Scientist: The target is a tetratricopeptide repeat protein from Actinomycetes: LGTEHPDTLKSRSNLAYAYQSVGRLDEAIPLYESVLSDSERKQGTEHPDTLKSRSNLAYAYQSVGRLDEAIPLYDIVLTVSEVILGTEHPDTLKSRSNLAY

The starting antibody Fv, numbered sequentially along each chain, is: VH: DVQLQESGPSLVKPSQTLSLTCSVTGDSVSSLRNSWIRKFPGNRLEYMGYVRNDDNTYYNPSLKSRISITRDTSKNQYYLDLNSVTTEDTATYYCANRALVYWGQGTLVTVSA VL: DIVLTQSPATLSVTPGNSVSLSCRASQSVGGLLHWYQQKSHESPRLLIKFASSSVSGIPSRFSGSGSGTDFTLSINSVETEDFGMYFCQQAQSFPFTFGGGTKLEIK

The two are predicted to dock like this:
Amino acid sequence: LGTEHPDTLKSRSNLAYAYQSVGRLDEAIPLYESVLSDSERKQGTEHPDTLKSRSNLAYAYQSVGRLDEAIPLYDIVLTVSEVILGTEHPDTLKSRSNLAY
Amino acid sequence: DVQLQESGPSLVKPSQTLSLTCSVTGDSVSSLRNSWIRKFPGNRLEYMGYVRNDDNTYYNPSLKSRISITRDTSKNQYYLDLNSVTTEDTATYYCANRALVYWGQGTLVTVSA
Amino acid sequence: DIVLTQSPATLSVTPGNSVSLSCRASQSVGGLLHWYQQKSHESPRLLIKFASSSVSGIPSRFSGSGSGTDFTLSINSVETEDFGMYFCQQAQSFPFTFGGGTKLEIK
């Protein structure tokens, strides 16, 4: 499978999380960055996996004290949710269980 | 549904403070990002800034020393204050929420001696 | 600040024909690019969110594409109500910025 396959993206995200869990942040952050970029290109900005990837990267930045990089990422995740809630049909919103505004 | 409406003066003298109110119905200022945008003569749009639901504010650096955005959740309103205006501040001012999904009608403010 | 350059500045089209409007960013905005329409005496209206995602209530003849720095708004079979200004807006980095606009006009 190629590096941009959805299954490969999830595996790479899990690997990045494992690195972070054992404090190997210099290995986790570049991997999270790559996963986010690939997920946004392949799955789109609104996809739950892309939102998750963005949150994970923000948390990794926060964990190493890079707050000026973390805060904008969290803000983007919130903003994507706001746009979805403001532009989606009520029926569509009922099928998106992870939206809370 | 969601409606935003700007209110305030249409004419302001140079050096004074421009004060505008955005009244929101069908949505809440306590849960959403609350923004001000202006459109200059010649169709240039500028994102002025916003106040968040936790009262943190983010201002365009071009306006930081002159701009204040505040909100009043009990009235479901938020406000723009722009200090020390000049004729270059003549523009149509819009309020908008949900990251610019909903827009007010806009109000033209002219700064003239 | 991220500069958004829209081209052409003015686009003259006969109703029924299709057009493409360009927005180029001075640095990557990923997929965080929105398109707005503004007709005379109206406020802006969101047409396309996140570069290519449809918005409820917007005619399907409007579509968007692109990622990173190069974005396109396409209008398939332009109708008379489509004439007006079109703006792109990036939401990647504050201060958020707008392009200079493309005026879509008849003929």

Colleague: All the structures and shifts in binding here come from computation, not measurement.

Scientist: What do VL G31Q and VL F94S do?

Colleague: Predicted binding is improved, making this candidate the parent. In CDR-L1, Gly31 only grazes the target, whereas Gln31 hydrogen-bonds to target Thr45 and to the backbones of Glu40 and Thr45. Ser94 in CDR-L3 brushes target Asp75, where phenylalanine had no steady contact. VH Arg33 gains contact with target Leu78 and a salt bridge to Glu82, while VH Arg52 loses its bridge to Asp75. The glutamine amide plausibly helps, but neither change is isolated.

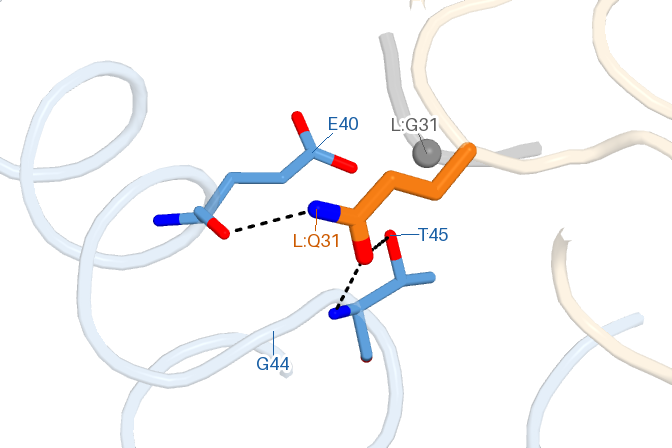
VL G31Q beside target Glu40, Gly44 and Thr45, with the old side chain gray, the new one orange and target residues blue. Throughout, dashed lines are the polar contacts of just the one model drawn; some don't hold up in repeat predictions, and the text doesn't count them.

Scientist: Next, VH R33G with VL Q31D, L32F and F96W?

Colleague: Predicted binding is greatly reduced, and no reliable pose emerges. In the parent, VH Arg33 of CDR-H1 hydrogen-bonds to target Thr79 and pairs with Glu82, which a glycine cannot reproduce. VL Asp31 would also bring negative charge near target Glu40. Either could matter.

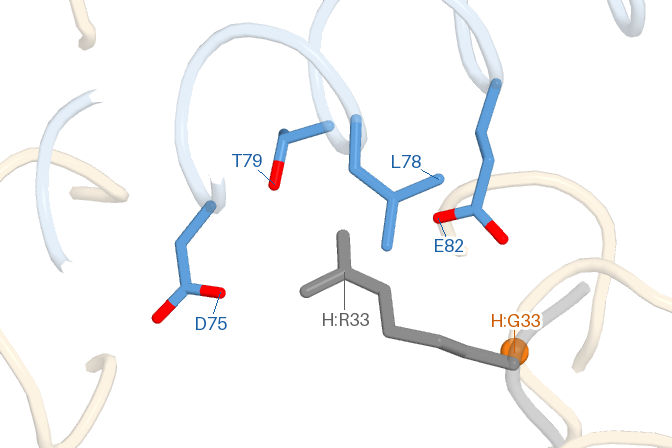
VH R33G overlaid on the parent's pose, with target Asp75, Leu78, Thr79 and Glu82.

Scientist: What about VL S53N, A91V, Q92R and F96W?

Colleague: This set improves predicted binding and becomes the parent. In CDR-L3, Val91 and Trp96 rest against target Thr79, which their smaller predecessors only skimmed, so fuller packing may be the reason. Asn53 in CDR-L2 keeps serine's hydrogen bond to target Glu46, and Arg92 remains marginal at Ile76. Framework residue VL Lys49 adds a hydrogen bond to target Thr87. The credit belongs to the group.

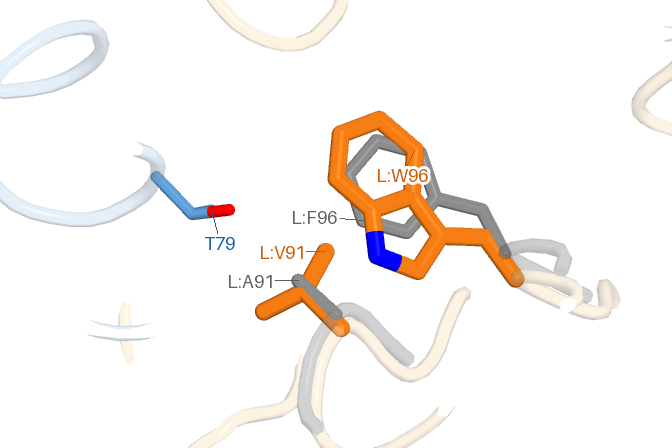
VL A91V and F96W with target Thr79.

Scientist: And VH Y102R with VL L32M, H34R and F50Y?

Colleague: There is a large reduction in predicted binding, with no dependable placement. The parent's VH Tyr102, in CDR-H3, hydrogen-bonds to the backbone of target Gly86, while VL Phe50, in CDR-L2, lies against target Thr45, Glu46, Val80 and Val83. An added hydroxyl, or arginine at VL 34 near target Val83, might suit that partly hydrophobic patch poorly.

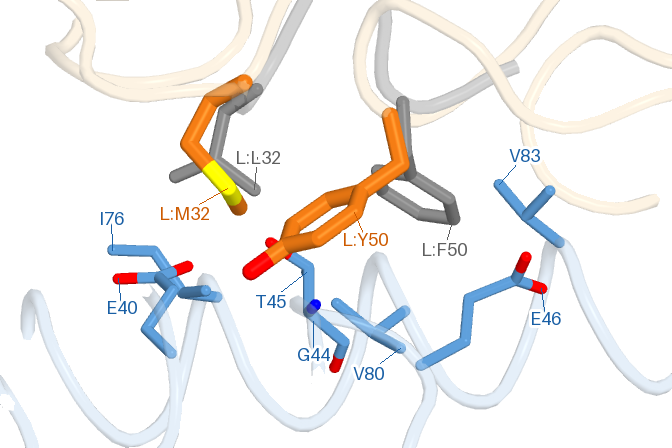
VL F50Y and L32M overlaid on the parent's pose, with target Glu40, Gly44, Thr45, Glu46, Ile76, Val80 and Val83.

Scientist: How does VH V101K fare with VL Q31S, K49R and F50T?

Colleague: Predicted binding is sharply reduced, and the complex cannot be modelled with confidence. VH Val101 in CDR-H3 normally covers target Val83, Gly86 and Thr87, and VL Lys49 bridges to target Glu46 and Glu88. Arginine keeps that charge but alters its geometry, while the other changes remove a compact hydrophobe, an amide and an aromatic ring.

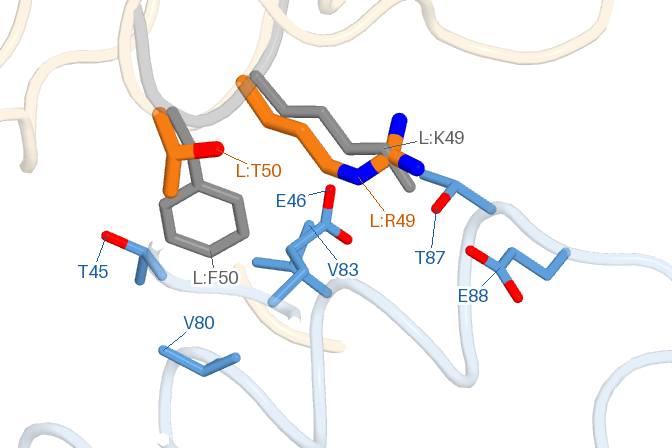
VL K49R and F50T overlaid on the parent's pose, with target Thr45, Glu46, Val80, Val83, Thr87 and Glu88.

Scientist: Suppose we take VH V101I and Y102N with VL L32I and F50M?

Colleague: Again predicted binding is much reduced, without a credible pose. Most of these swaps preserve hydrophobicity, including the one at VL Leu32, which touches target Ile76. But the rings of VH Tyr102 and VL Phe50 both disappear, so shape may count as well.

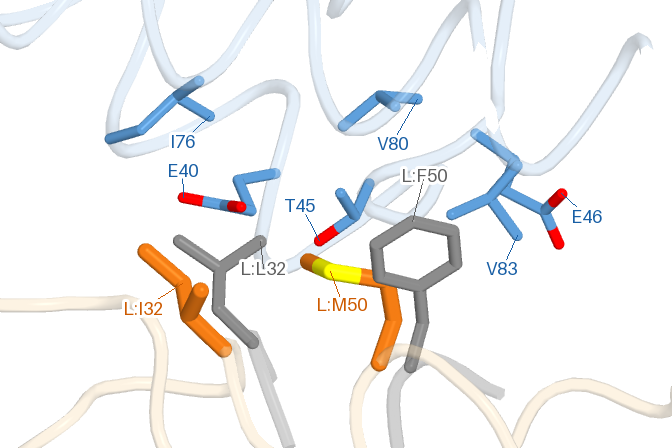
VL F50M and L32I overlaid on the parent's pose, with target Glu40, Thr45, Glu46, Ile76, Val80 and Val83.

Scientist: What happens with VH V29I and R33Y?

Colleague: They reduce predicted binding substantially. The pose shifts, and Ile29 in CDR-H1 loses valine's contact with target Leu85. Tyr33 still touches target Leu78 but gives up arginine's bonds to Thr79 and Glu82. VH Arg98 moves from target Gly86 to Leu78 and Thr79, apparently without compensating. The lost charge is a likely cause, though not isolated.

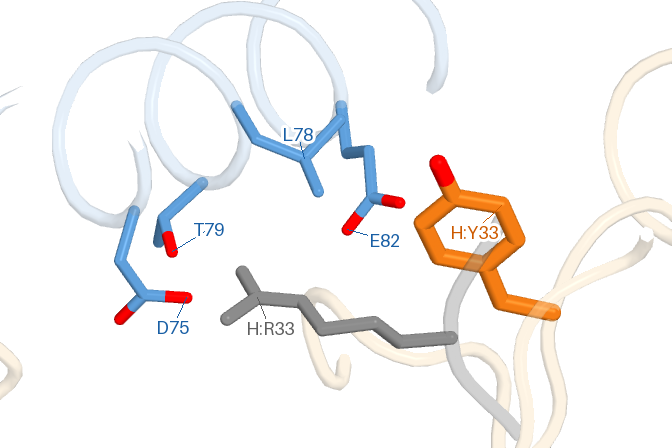
VH R33Y with target Asp75, Leu78, Thr79 and Glu82.

Scientist: Then VH R33E and V101I, plus VL L32K and N53K?

Colleague: Predicted binding is heavily reduced, leaving no trustworthy pose. VH Glu33 would face target Asp75 and Glu82 with like charge, and VL Lys32 would put a charge beside hydrophobic target Ile76. Both look unfavorable.

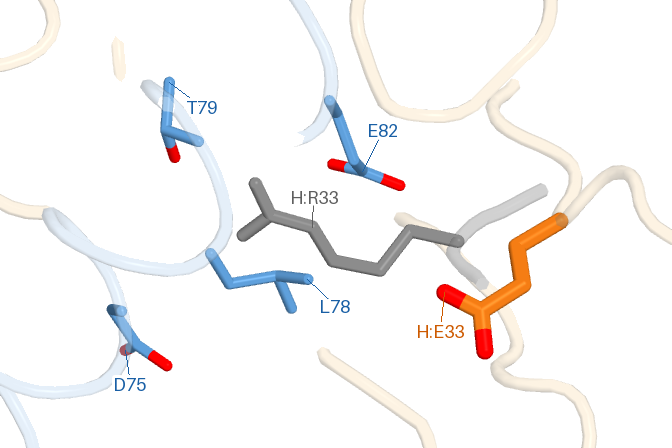
VH R33E overlaid on the parent's pose, with target Asp75, Leu78, Thr79 and Glu82.

Scientist: What does VH A99G do alone?

Colleague: It leaves predicted binding essentially unchanged, so the parent stays. Ala99 in CDR-H3 sits against target Thr79 and Glu82, whereas glycine only brushes Glu82 and Val83. VH Arg33 gains a salt bridge to target Asp75, perhaps offsetting the missing methyl.

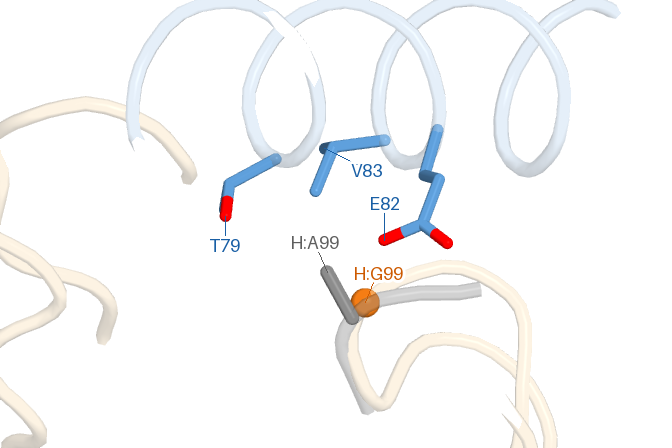
VH A99G with target Thr79, Glu82 and Val83.

Scientist: And VL L32F with N53S?

Colleague: Predicted binding is about the same, and neither change is kept. Phe32 retains target Ile76 and reaches Thr45, while Ser53 hydrogen-bonds to Glu46 as asparagine does. The larger ring's gain may be cancelled by hydrogen bonds lost from VL Gln31 to the target's Thr45 backbone and from VL Lys49 to Thr87.

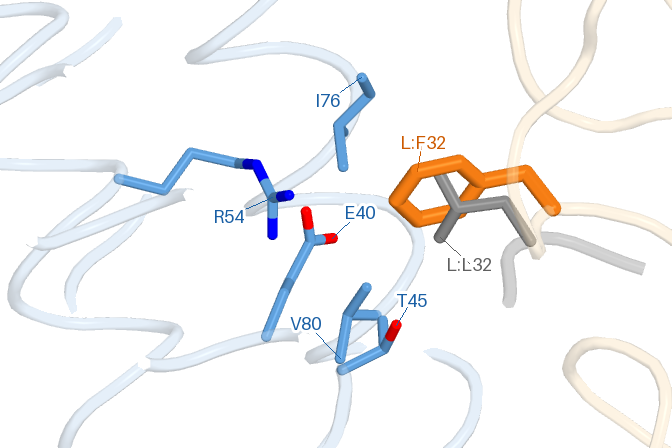
VL L32F with target Glu40, Thr45, Arg54, Ile76 and Val80.

Scientist: How about VH L32I and V101R?

Colleague: For this pair, predicted binding is reduced. Ile32 in CDR-H1 keeps target Leu78 and adds Glu82. Arg101 retains target Gly86 and Thr87 but loses Val83, and VH Tyr102 stops resting against Gly86. Although VH Ala99 picks up target Val83, a long charged side chain may fit here less well than valine.

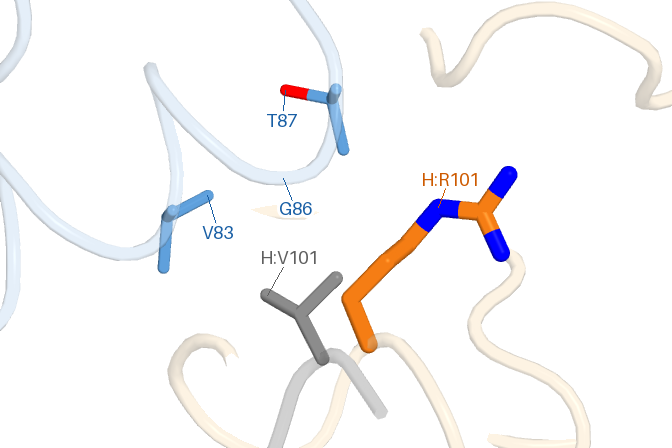
VH V101R with target Val83, Gly86 and Thr87.

Scientist: What comes of VH V29Y with VL F50M?

Colleague: Predicted binding is reduced by a wide margin, and no pose is convincing. Tyrosine is much bulkier than the valine touching target Leu85, and flexible methionine replaces the flat ring over target Val80 and Val83. Either might be responsible.

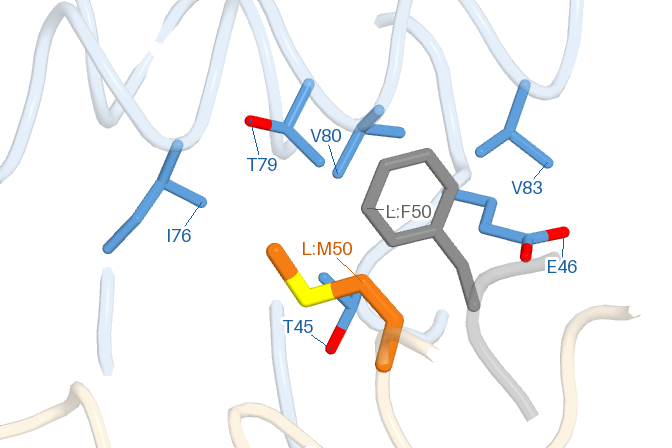
VL F50M with target Thr45, Glu46, Ile76, Thr79, Val80 and Val83.

Scientist: Consider VH A99Y and V101P with VL Q31H and R92F.

Colleague: The result is greatly reduced predicted binding and no settled pose. VH Tyr99 could crowd target Thr79 and Glu82, where alanine fits, and proline could reshape CDR-H3. VL His31 may also miss glutamine's hydrogen bonds.

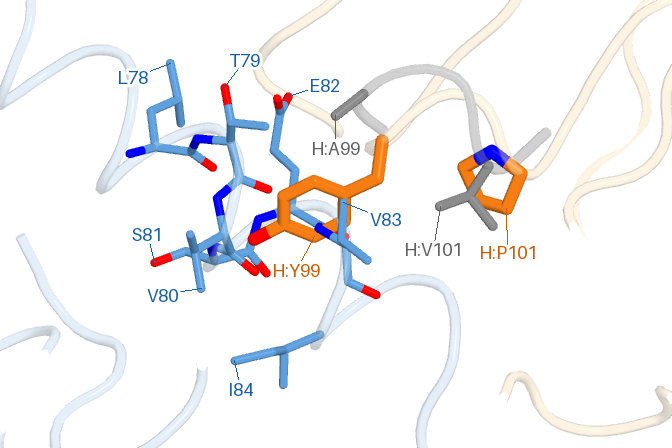
VH A99Y and V101P overlaid on the parent's pose, with target Leu78, Thr79, Val80, Ser81, Glu82, Val83 and Ile84.

Scientist: What about VH D55G?

Colleague: Predicted binding is effectively unchanged, and the parent remains. Neither residue at this CDR-H2 position makes steady contact with the target.

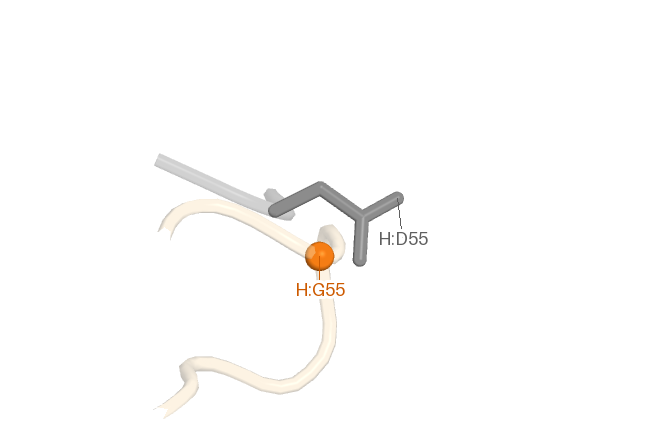
VH D55G, with no target residue near enough to draw.

Scientist: And VH L32I with VL H34V, F50A and S56T?

Colleague: Together they reduce predicted binding severely, with no reliable pose. VL His34 and Ser56 only skim target Val83 and Thr87, respectively. Stripping away the extensively engaged VL Phe50 ring is the likelier problem, though that is an inference.

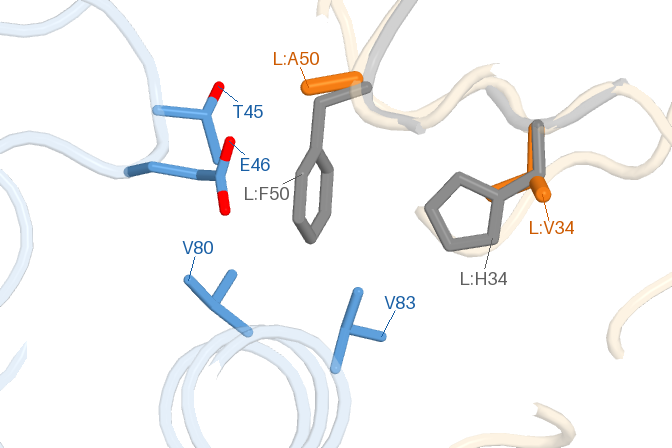
VL F50A and H34V overlaid on the parent's pose, with target Thr45, Glu46, Val80 and Val83.

Scientist: What does VH L32N do?

Colleague: Predicted binding is improved, and the change is kept. Asn32 gives up leucine's contact with target Leu78 and makes no steady replacement. Neighboring VH Arg33 loses its backbone hydrogen bond to target Glu82 but gains a salt bridge to Asp75. That may help, yet the same bridge appears with VH A99G without a net gain, so the contacts explain this only partly.

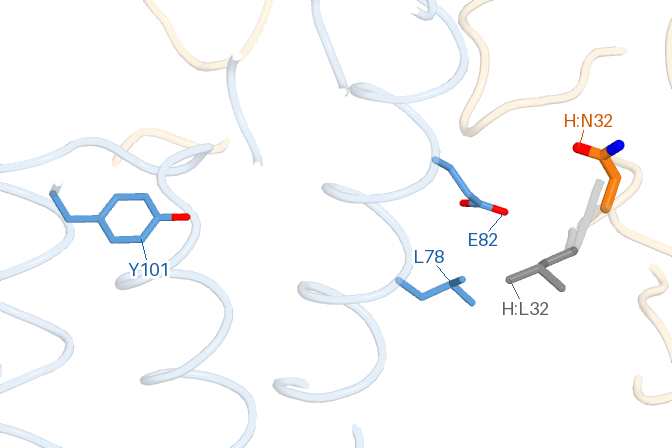
VH L32N with target Leu78, Glu82 and Tyr101.

Scientist: Which design is best overall?

Colleague: That last candidate, carrying VH L32N and VL G31Q, S53N, A91V, Q92R, F94S and F96W. Its predicted binding is greatly improved over the start, with moderate confidence in the interface. Its sequence is: VH: DVQLQESGPSLVKPSQTLSLTCSVTGDSVSSNRNSWIRKFPGNRLEYMGYVRNDDNTYYNPSLKSRISITRDTSKNQYYLDLNSVTTEDTATYYCANRALVYWGQGTLVTVSA VL: DIVLTQSPATLSVTPGNSVSLSCRASQSVGQLLHWYQQKSHESPRLLIKFASNSVSGIPSRFSGSGSGTDFTLSINSVETEDFGMYFCQQVRSSPWTFGGGTKLEIK

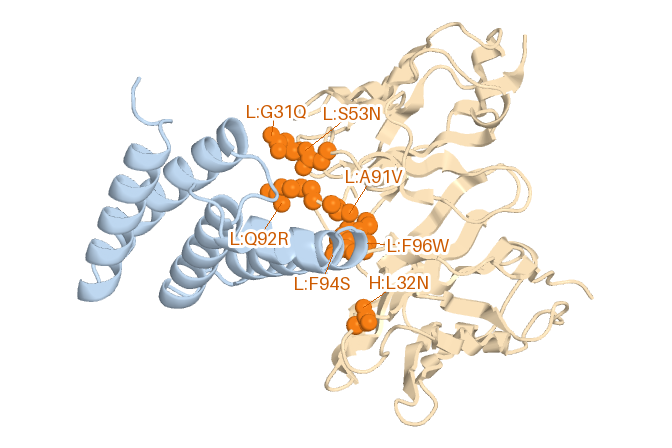
The final complex, with the target pale blue, the binder pale orange and side chains differing from the start as orange spheres.

Scientist: So what does this target want from a binder?

Colleague: The predictions favor positive charges facing its acidic residues: VH Arg33 at Asp75 and Glu82, and VL Lys49 at Glu46 and Glu88. Between them, they favor close packing, with VL Phe50 over target Val80 and Val83, compact VH Val101 by Val83 and Gly86, VL Val91 and Trp96 on Thr79, and leucine or phenylalanine at VL 32 by Ile76. Hydrogen bonds complete the interface, from VL Gln31 to target Thr45, VL Asn53 or Ser53 to Glu46, and VH Tyr102 to the Gly86 backbone. VH 99 tolerates small residues, and VH 32 does better with asparagine than leucine.

The predictions argue against removing the charge at VH 33, replacing VL Phe50, or putting long charged side chains at VH 101. Those warnings all come from combined changes, so each position's share remains uncertain.